Designing a minibinder against a bacterial GIY-YIG domain

An arginine on one of the target's helices puts a positive charge at the binding site, near a pair of threonines and a nonpolar patch of valine and isoleucine. The target is a bacterial GIY-YIG domain-containing protein, and the binder is an 84-residue miniprotein that faces it with two helices. Every structure and binding effect described here is computed, and none is measured.

Target sequence: MQAYVYIMASAPYGTLYTGVTTNLKQRVWQHKSKIDLSCFTARYEVLNLVYYETSQSIQSAIKREKQLKRWRRRWKIELIEKMNLDWRDLYSSI

Starting binder: MSDLGKAIAAELEKEIAKYEAQSDKLTGIQIAAVADYFKKERQGGSKQDLKDMKLNIKIFDDLGYIKDKISGKIDNLEMIIEAL

Folding the sequences together gives this model.
């Protein structure tokens, strides 16, 4: 089963959010639609998908998500810019 | 940082630890759902097995959504601590 580890952003160099899912398009759509207005991404407008990676193992994806949540912000920015230098919203490409 | 600021930070770190424990508990349930998914896949895909596999995916993703909310609470508390 494929899983995805992803990073959302409010803007280039803005507020970041890291998550894991088995359905990237649906999960990002849920964030963008603000289905739960009390959640962090809706509250702080963290709605752009700026990074994602696939994993062949859900166990590896969970481990990776936990690792990324503990990374320093600068390291997350470096990771994003390797894939997405311009901080484009990748939602339309998935 | 003042003595009052240190005391506030210590209390907020305790709250963060409670949220982290809740998130870890949900991660444990996600891992169990993944294990059951692969068990049912190996069993050859009966109608009930396929139903159970779909439920396991839903559990994994729904718990991921709840963990997202917990992460937001932790991030808010960390921002308060950084301002002290």
């Amino acid at each position: 089963m494929q899983a995805y580890v992803y990073i959302m952003a409010s803007a280039p160099y803005g507020t970041l959010y890291t998550g894991v899912t088995t359905n990237l398009k649906q999960r990002v759509w849920q964030h963008k639609s603000k289905i739960d207005l009390s959640c962090f991404t809706a509250r702080y407008e963290v709605l752009n998908l700026v990074y994602y990676e696939t994993s062949q193992s859900i166990q590896s994806a969970i481990k990776r998500e936990k690792q990324l949540k503990r990374w320093r912000r600068r390291w997350k920015i470096e990771l994003i810019e390797k894939m997405n230098l311009d901080w484009r919203d990748l939602y339309s490409s998935i | 940082m003042s003595d009052l600021g240190k005391a506030i930070a210590a209390e907020l770190e305790k709250e963060i630890a409670k949220y982290e424990a809740q998130s870890d508990k949900l991660t444990g349930i996600q891992i169990a759902a993944v294990a059951d998914y692969f068990k049912k896949e190996r069993q050859g895909g009966s109608k009930q097995d396929l139903k159970d596999m779909k439920l396991n995916i839903k559990i994994f993703d729904d718990l991921g959504y709840i963990k997202d909310k917990i992460s937001g609470k932790i991030d808010n508390l960390e921002m308060i601590i950084e301002a002290l």

Each round mutates the baseline, meaning the best design so far, and is judged against it. Mutations always refer to the binder.

Round 1. Here is the takeaway for F60Y with N76S: predicted binding deteriorates. In the baseline, the binder's Phe60, on helix 2, rests against the target's Thr21, Thr22, Ile58 and Ile62, while its Asn76 hydrogen-bonds to the target's Tyr44. The variant cannot be placed reliably, so its contacts are unknown. Tyrosine may push a hydroxyl into a snug, largely nonpolar space, and serine may be too short to reach Tyr44, but the two effects cannot be separated. Neither mutation is kept.

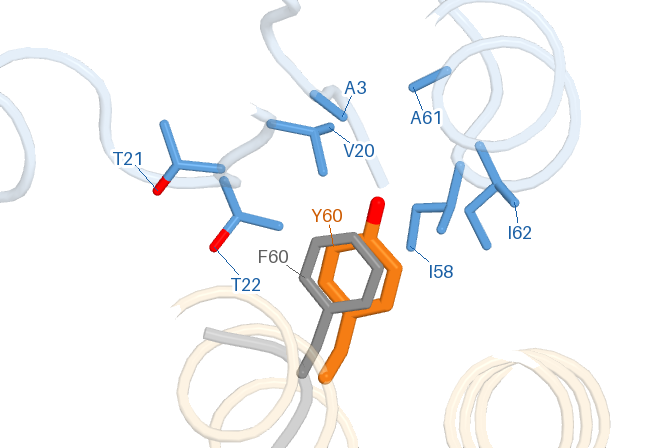
F60Y near the target's Val20, Thr21, Thr22, Ile58 and Ile62, with the old side chain in gray, the new one in orange and target residues in blue. Only one of the repeated predictions is pictured each time, with dashes for its possible hydrogen bonds; the text goes by what most predictions agree on, which may be fewer bonds.

Round 2. Once Y37K is in place, the binder is predicted to bind far more tightly. Tyr37, on helix 1, lies against the target's Met1, whereas lysine only grazes it, and the whole binder shifts. Its Phe38 now meets the target's Gln59, its Phe60 reaches Val20, and its Asp61 forms a salt bridge with Arg27. In exchange, the binder's Asp68 loses its hydrogen bonding to the target's Tyr17, and its Lys69 loses a salt bridge to Asp36. Since the lysine itself does so little, the gain probably comes from the new seating. Y37K enters the baseline.

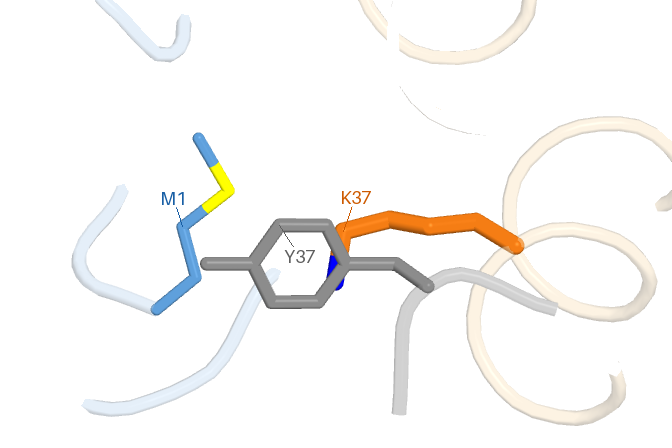
Y37K beside the target's Met1.

Round 3. In simulations of the complex, the D75E and M79I variant binds far less favorably than the baseline. Both positions lie late in helix 2. Asp75 hydrogen-bonds to the backbone of the target's Leu16 and pairs with Arg73, and Met79 lies against the target's Thr15 and Arg73. No dependable pose emerges for the variant. Glutamate keeps the charge but moves it outward, and branched isoleucine lacks methionine's flexible reach, so either could spoil the fit. Both are dropped.

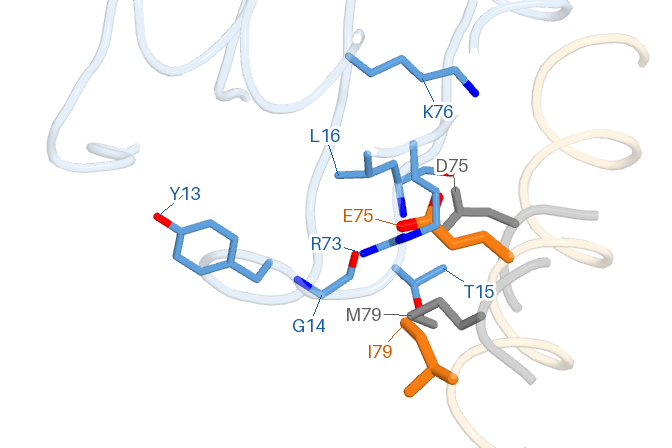
D75E and M79I, overlaid on the baseline pose, near the target's Thr15, Leu16 and Arg73.

Round 4. K37E with F60L leaves the binder's predicted hold on the target much looser. Lys37 has only a glancing contact with the target's Met1, but Phe60 spans Val20, Thr21, Thr22, Ile58 and Ile62. The variant's position on the target is uncertain. Losing the ring is the more obvious suspect, although this round alone cannot clear the charge reversal at position 37. The baseline stands.

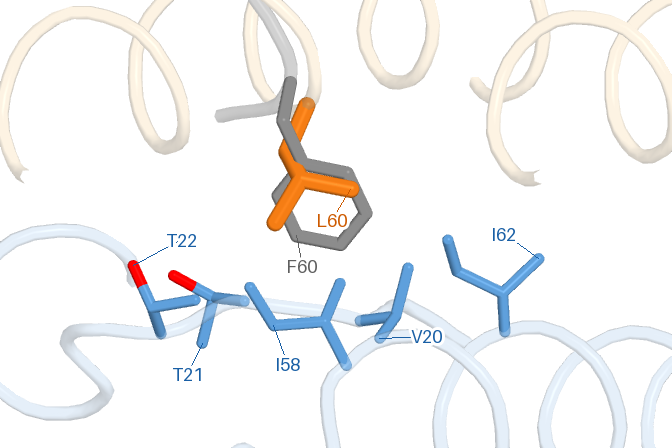
F60L among the target's Val20, Thr21, Thr22, Ile58 and Ile62.

Round 5. For the D61E variant, the predicted strength of binding shrinks sharply. Asp61, on helix 2, hydrogen-bonds to the target's Thr21 and Thr22, including the Thr22 backbone, and forms a salt bridge with Arg27. With glutamate, no trustworthy pose is found. The charge is unchanged, so the extra methylene presumably fits poorly in this particular baseline. Asp61 stays for now.

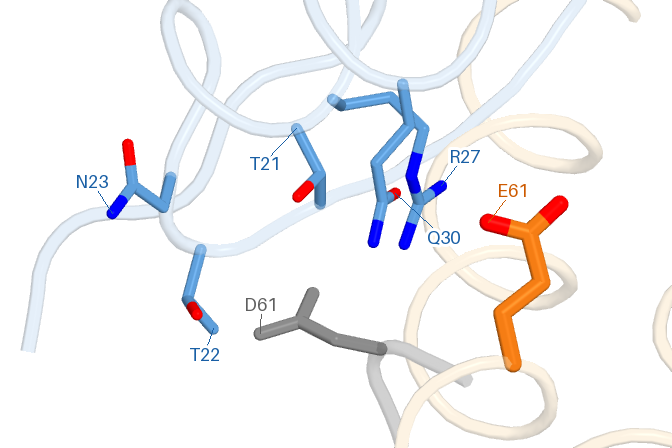
D61E, overlaid on the baseline pose, near the target's Thr21, Thr22 and Arg27.

Round 6. Next comes F60L alone, and this binder is predicted to bind far more weakly than the baseline. Phe60's contacts with the target's threonine pair and nonpolar patch give way to an unresolved pose. Leucine is also hydrophobic, but it is smaller and lacks a flat face, so we infer that size and shape matter here. This mutation is enough to account for round 4, which leaves the effect of K37E unknown. Phe60 is retained.

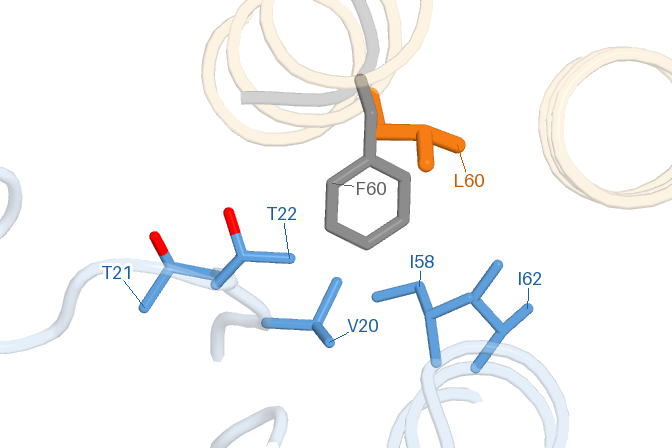
F60L beside the target's Val20, Thr21, Thr22, Ile58 and Ile62.

Round 7. The takeaway for K67M is that predicted binding deteriorates severely. The binder's Lys67, on helix 2, forms a salt bridge with the target's Glu65 while sitting near the like charge of the target's Lys69. Methionine keeps a long side chain but removes the charge, and the modelling no longer settles on a pose. The attraction to Glu65 appears to outweigh the nearby repulsion. Lys67 stays.

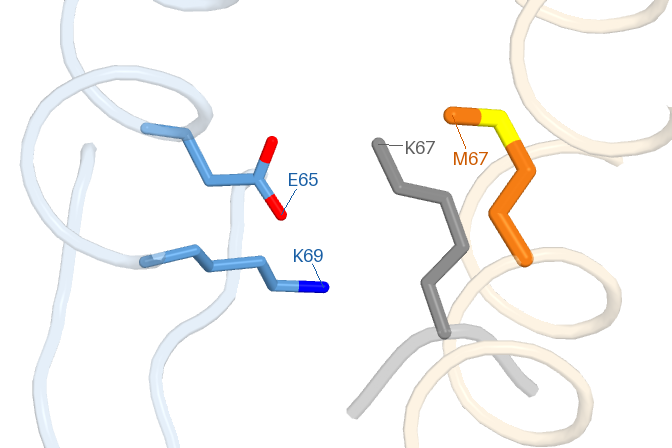
K67M near the target's Glu65 and Lys69.

Round 8. With D62F and E78R installed, the binder is expected to bind much more loosely. On helix 2, Asp62 only brushes the target's Arg27, and Glu78 only brushes Arg73. The variant has no reliable placement, and such faint contacts explain little. One possibility is electrostatic: both mutations remove an acid near a target arginine, and E78R adds a like charge. Neither can be blamed individually, and neither is kept.

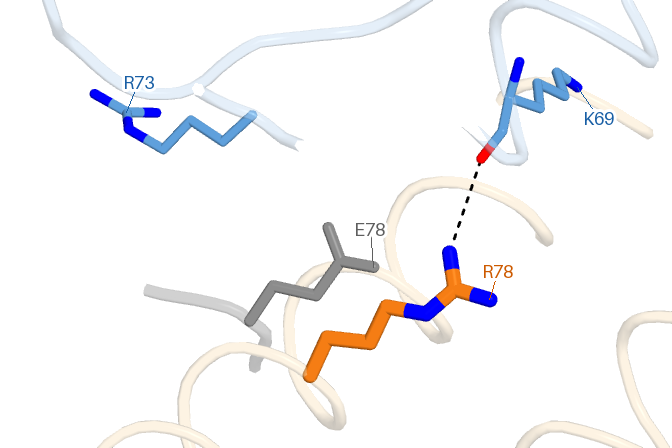
E78R near the target's Lys69 and Arg73.

Round 9. In the simulated complex, F60L with Y65E binds far less favorably than the baseline. The binder's Tyr65, on helix 2, lies along the target's Arg27, Gln30, His31 and Lys34, so this variant gives up that ring as well as Phe60. It yields no credible pose. Glutamate might seem suited to such basic neighbors, but it does not rescue F60L, and its own effect remains unknown. Both aromatic residues stay.

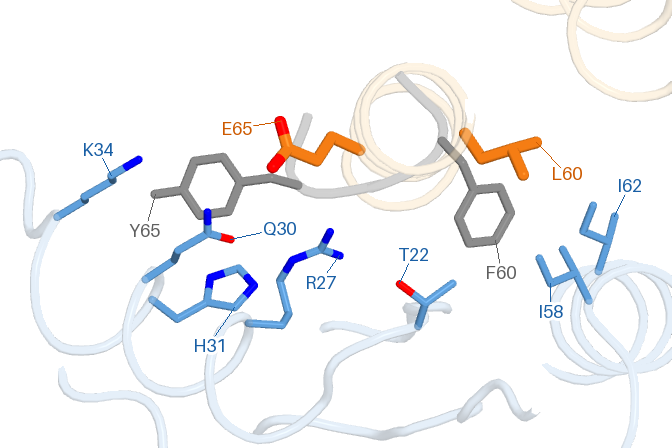
F60L and Y65E, overlaid on the baseline pose, near the target's Arg27, Gln30, His31, Lys34, Ile58 and Ile62.

Round 10. D68S leaves the predicted hold on the target tighter. Asp68, on helix 2, hydrogen-bonds to the target's Tyr6 and His31 and pairs with Arg27. Serine only lightly touches Tyr6, Tyr17, Thr18, Gly19 and His31, so the contacts alone do not explain the gain. Perhaps stripping water from a carboxylate in this spot costs more than its bonds repay, while a small neutral residue fits cheaply. D68S joins the baseline.

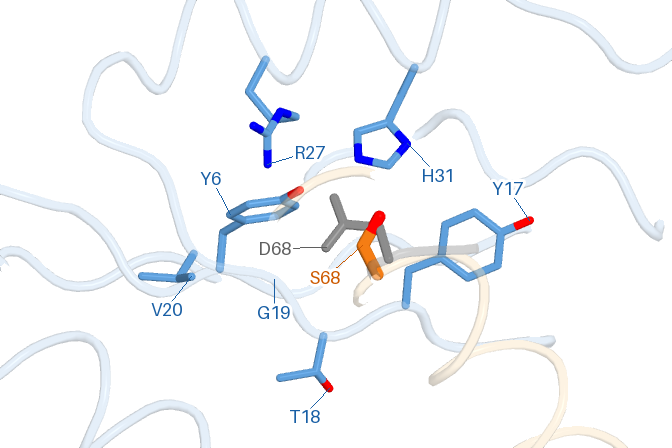
D68S among the target's Tyr6, Tyr17, Thr18, Gly19, Arg27 and His31.

Round 11. For E20Q with D61E, the predicted strength of binding grows. On helix 1, Glu20 has no lasting contact, and glutamine just reaches the target's Lys69. Glu61 keeps aspartate's hydrogen bonds to the target's Thr21 and Thr22 and its salt bridge with Arg27, while its packing moves from Thr22 to Thr21. Compare round 5, where D61E alone is strongly unfavorable. Ser68 and Gln20 are now present, and removing Asp68 may have left room for a longer acid at Arg27. Neither new mutation can take sole credit, and both are carried forward.

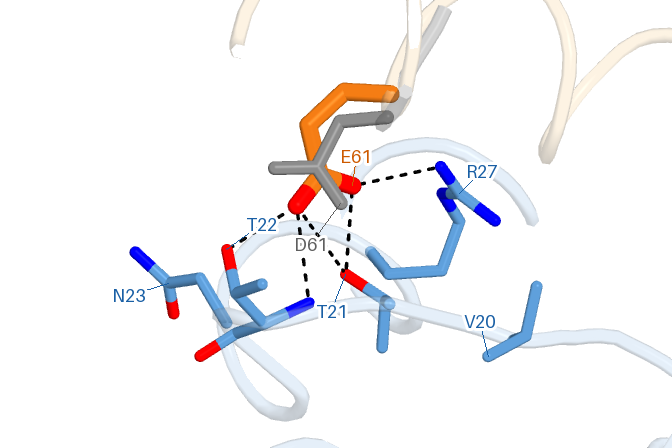
D61E beside the target's Thr21, Thr22 and Arg27.

Round 12. We evaluate E61V, and this binder is predicted to bind much more weakly than the baseline. Valine's side chain can neither accept hydrogen bonds from the target's Thr21 and Thr22 nor pair with Arg27, as Glu61 does. The pose becomes uncertain, plausibly because this polar cluster loses its partner. Glu61 is retained.

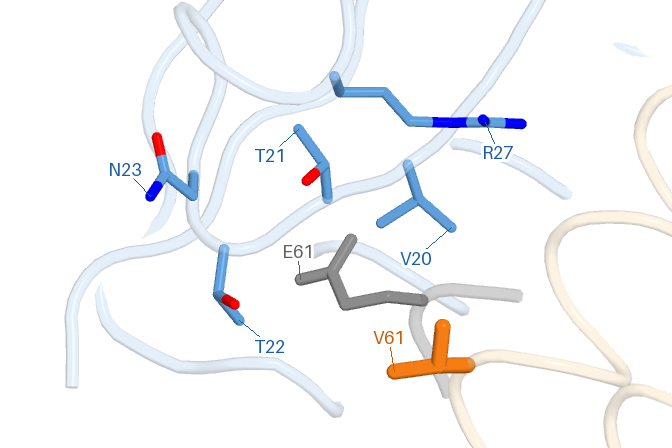
E61V near the target's Thr21, Thr22 and Arg27.

Round 13. Here is the takeaway for E61R with E78R: predicted binding deteriorates greatly. Glu61 pairs with the target's Arg27 and Glu78 sits at the edge of Arg73, so each mutation brings a positive charge toward another. No convincing pose results. Repulsion and the loss of Glu61's hydrogen bonds are likely causes, but E78R is again not tested alone. Both are discarded.

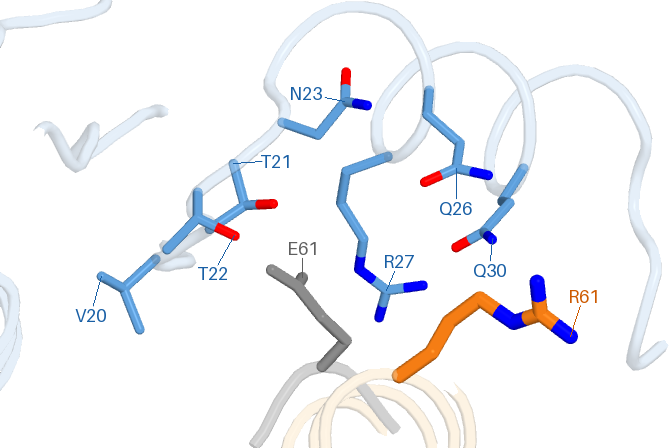
E61R near the target's Thr21, Thr22, Arg27 and Gln30.

Round 14. Once F60L and G64F are made, the binder is predicted to bind far more loosely. Leu60 keeps only the target's Ile58 from Phe60's contacts. One helical turn along, Gly64 scarcely meets the target's Val20 and Arg27, whereas Phe64 covers Val20, Ile58 and Ile62. New contacts appear elsewhere, including a salt bridge from the binder's Asp24 to the target's Arg70. However, the binder's Ile31, Val34 and Tyr65 lose the target's Ile62, Ile58 and Gln30, respectively. The relocated ring seems to displace existing packing without replacing Phe60. The baseline is unchanged.

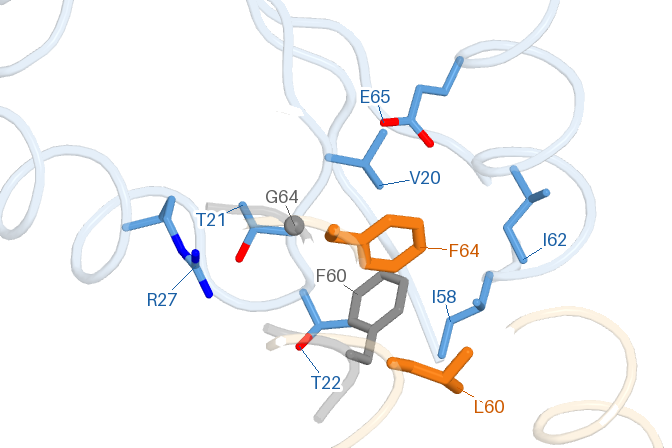
F60L and G64F near the target's Val20, Thr21, Thr22, Ile58 and Ile62.

Round 15. In simulations, the F38T variant binds about as favorably as the baseline. Phe38, on helix 1, leans on the target's Gln59, and threonine hydrogen-bonds to it instead. Glutamine offers both a packing surface and a polar amide, so the two interactions may be worth about the same. With no clear gain, Phe38 stays.

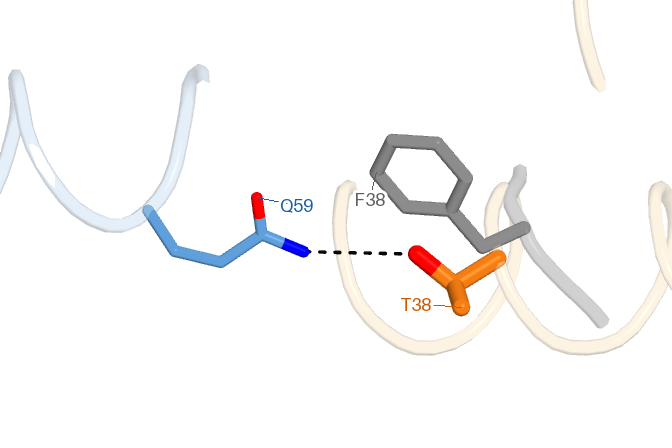
F38T beside the target's Gln59.

Round 16. Q30Y leaves the predicted hold on the target looser. The binder's Gln30, on helix 1, skims the target's Val20 and Ile62, whereas tyrosine presses against Ile58 and Ile62. The binder's Ser71 gains contact with the target's Thr18, and its Lys67 moves away from the target's Lys69. Yet its Ile31 and Val34 lose their contacts with Ile62 and Ile58. As in round 14, an added ring seems to compete for a patch that is already occupied. Q30Y is not kept.

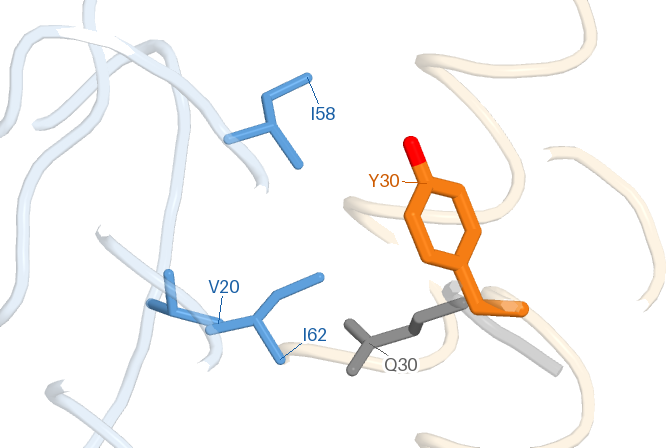
Q30Y near the target's Val20, Ile58 and Ile62.

The best design overall is the one from round 11, carrying E20Q, Y37K, D61E and D68S. It is predicted to bind far better than the starting binder, and its interface is modelled with confidence.

Final binder: MSDLGKAIAAELEKEIAKYQAQSDKLTGIQIAAVADKFKKERQGGSKQDLKDMKLNIKIFEDLGYIKSKISGKIDNLEMIIEAL

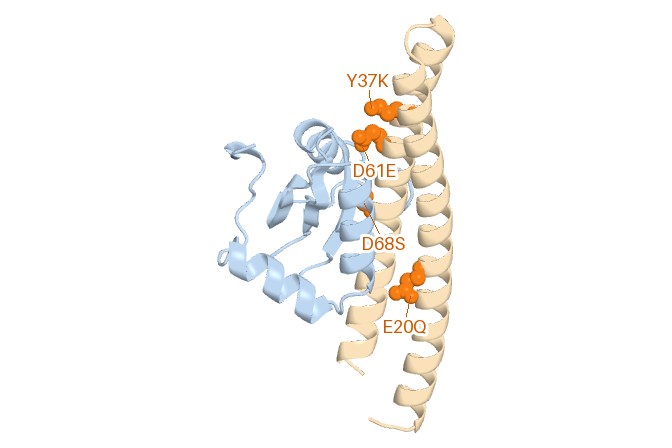
The final complex, with the target in pale blue, the binder in pale orange and the side chains that differ from the start as orange spheres.

What does this target want from a binder? The predictions favor phenylalanine at binder position 60, against the target's Val20, Thr21, Thr22, Ile58 and Ile62, with the binder's Ile31 and Val34 completing the packing on the isoleucines. They favor an acid at position 61 for the target's threonine pair and Arg27, with glutamate preferred only in the company of Ser68 and Gln20. Position 67 calls for a positive charge facing the target's Glu65, and position 68 does better with serine than aspartate. Lysine outperforms tyrosine at position 37, and position 38 accepts phenylalanine or threonine.

The binder's Tyr65, lying along the target's Arg27 helix, and its Asp75 and Met79, beside Arg73, also carry the modelled interface, although none is tested alone. The predictions argue against shrinking Phe60, removing the charge at positions 61 or 67, and crowding the isoleucine patch with extra rings. More tentatively, they also disfavor placing arginines opposite the target's own.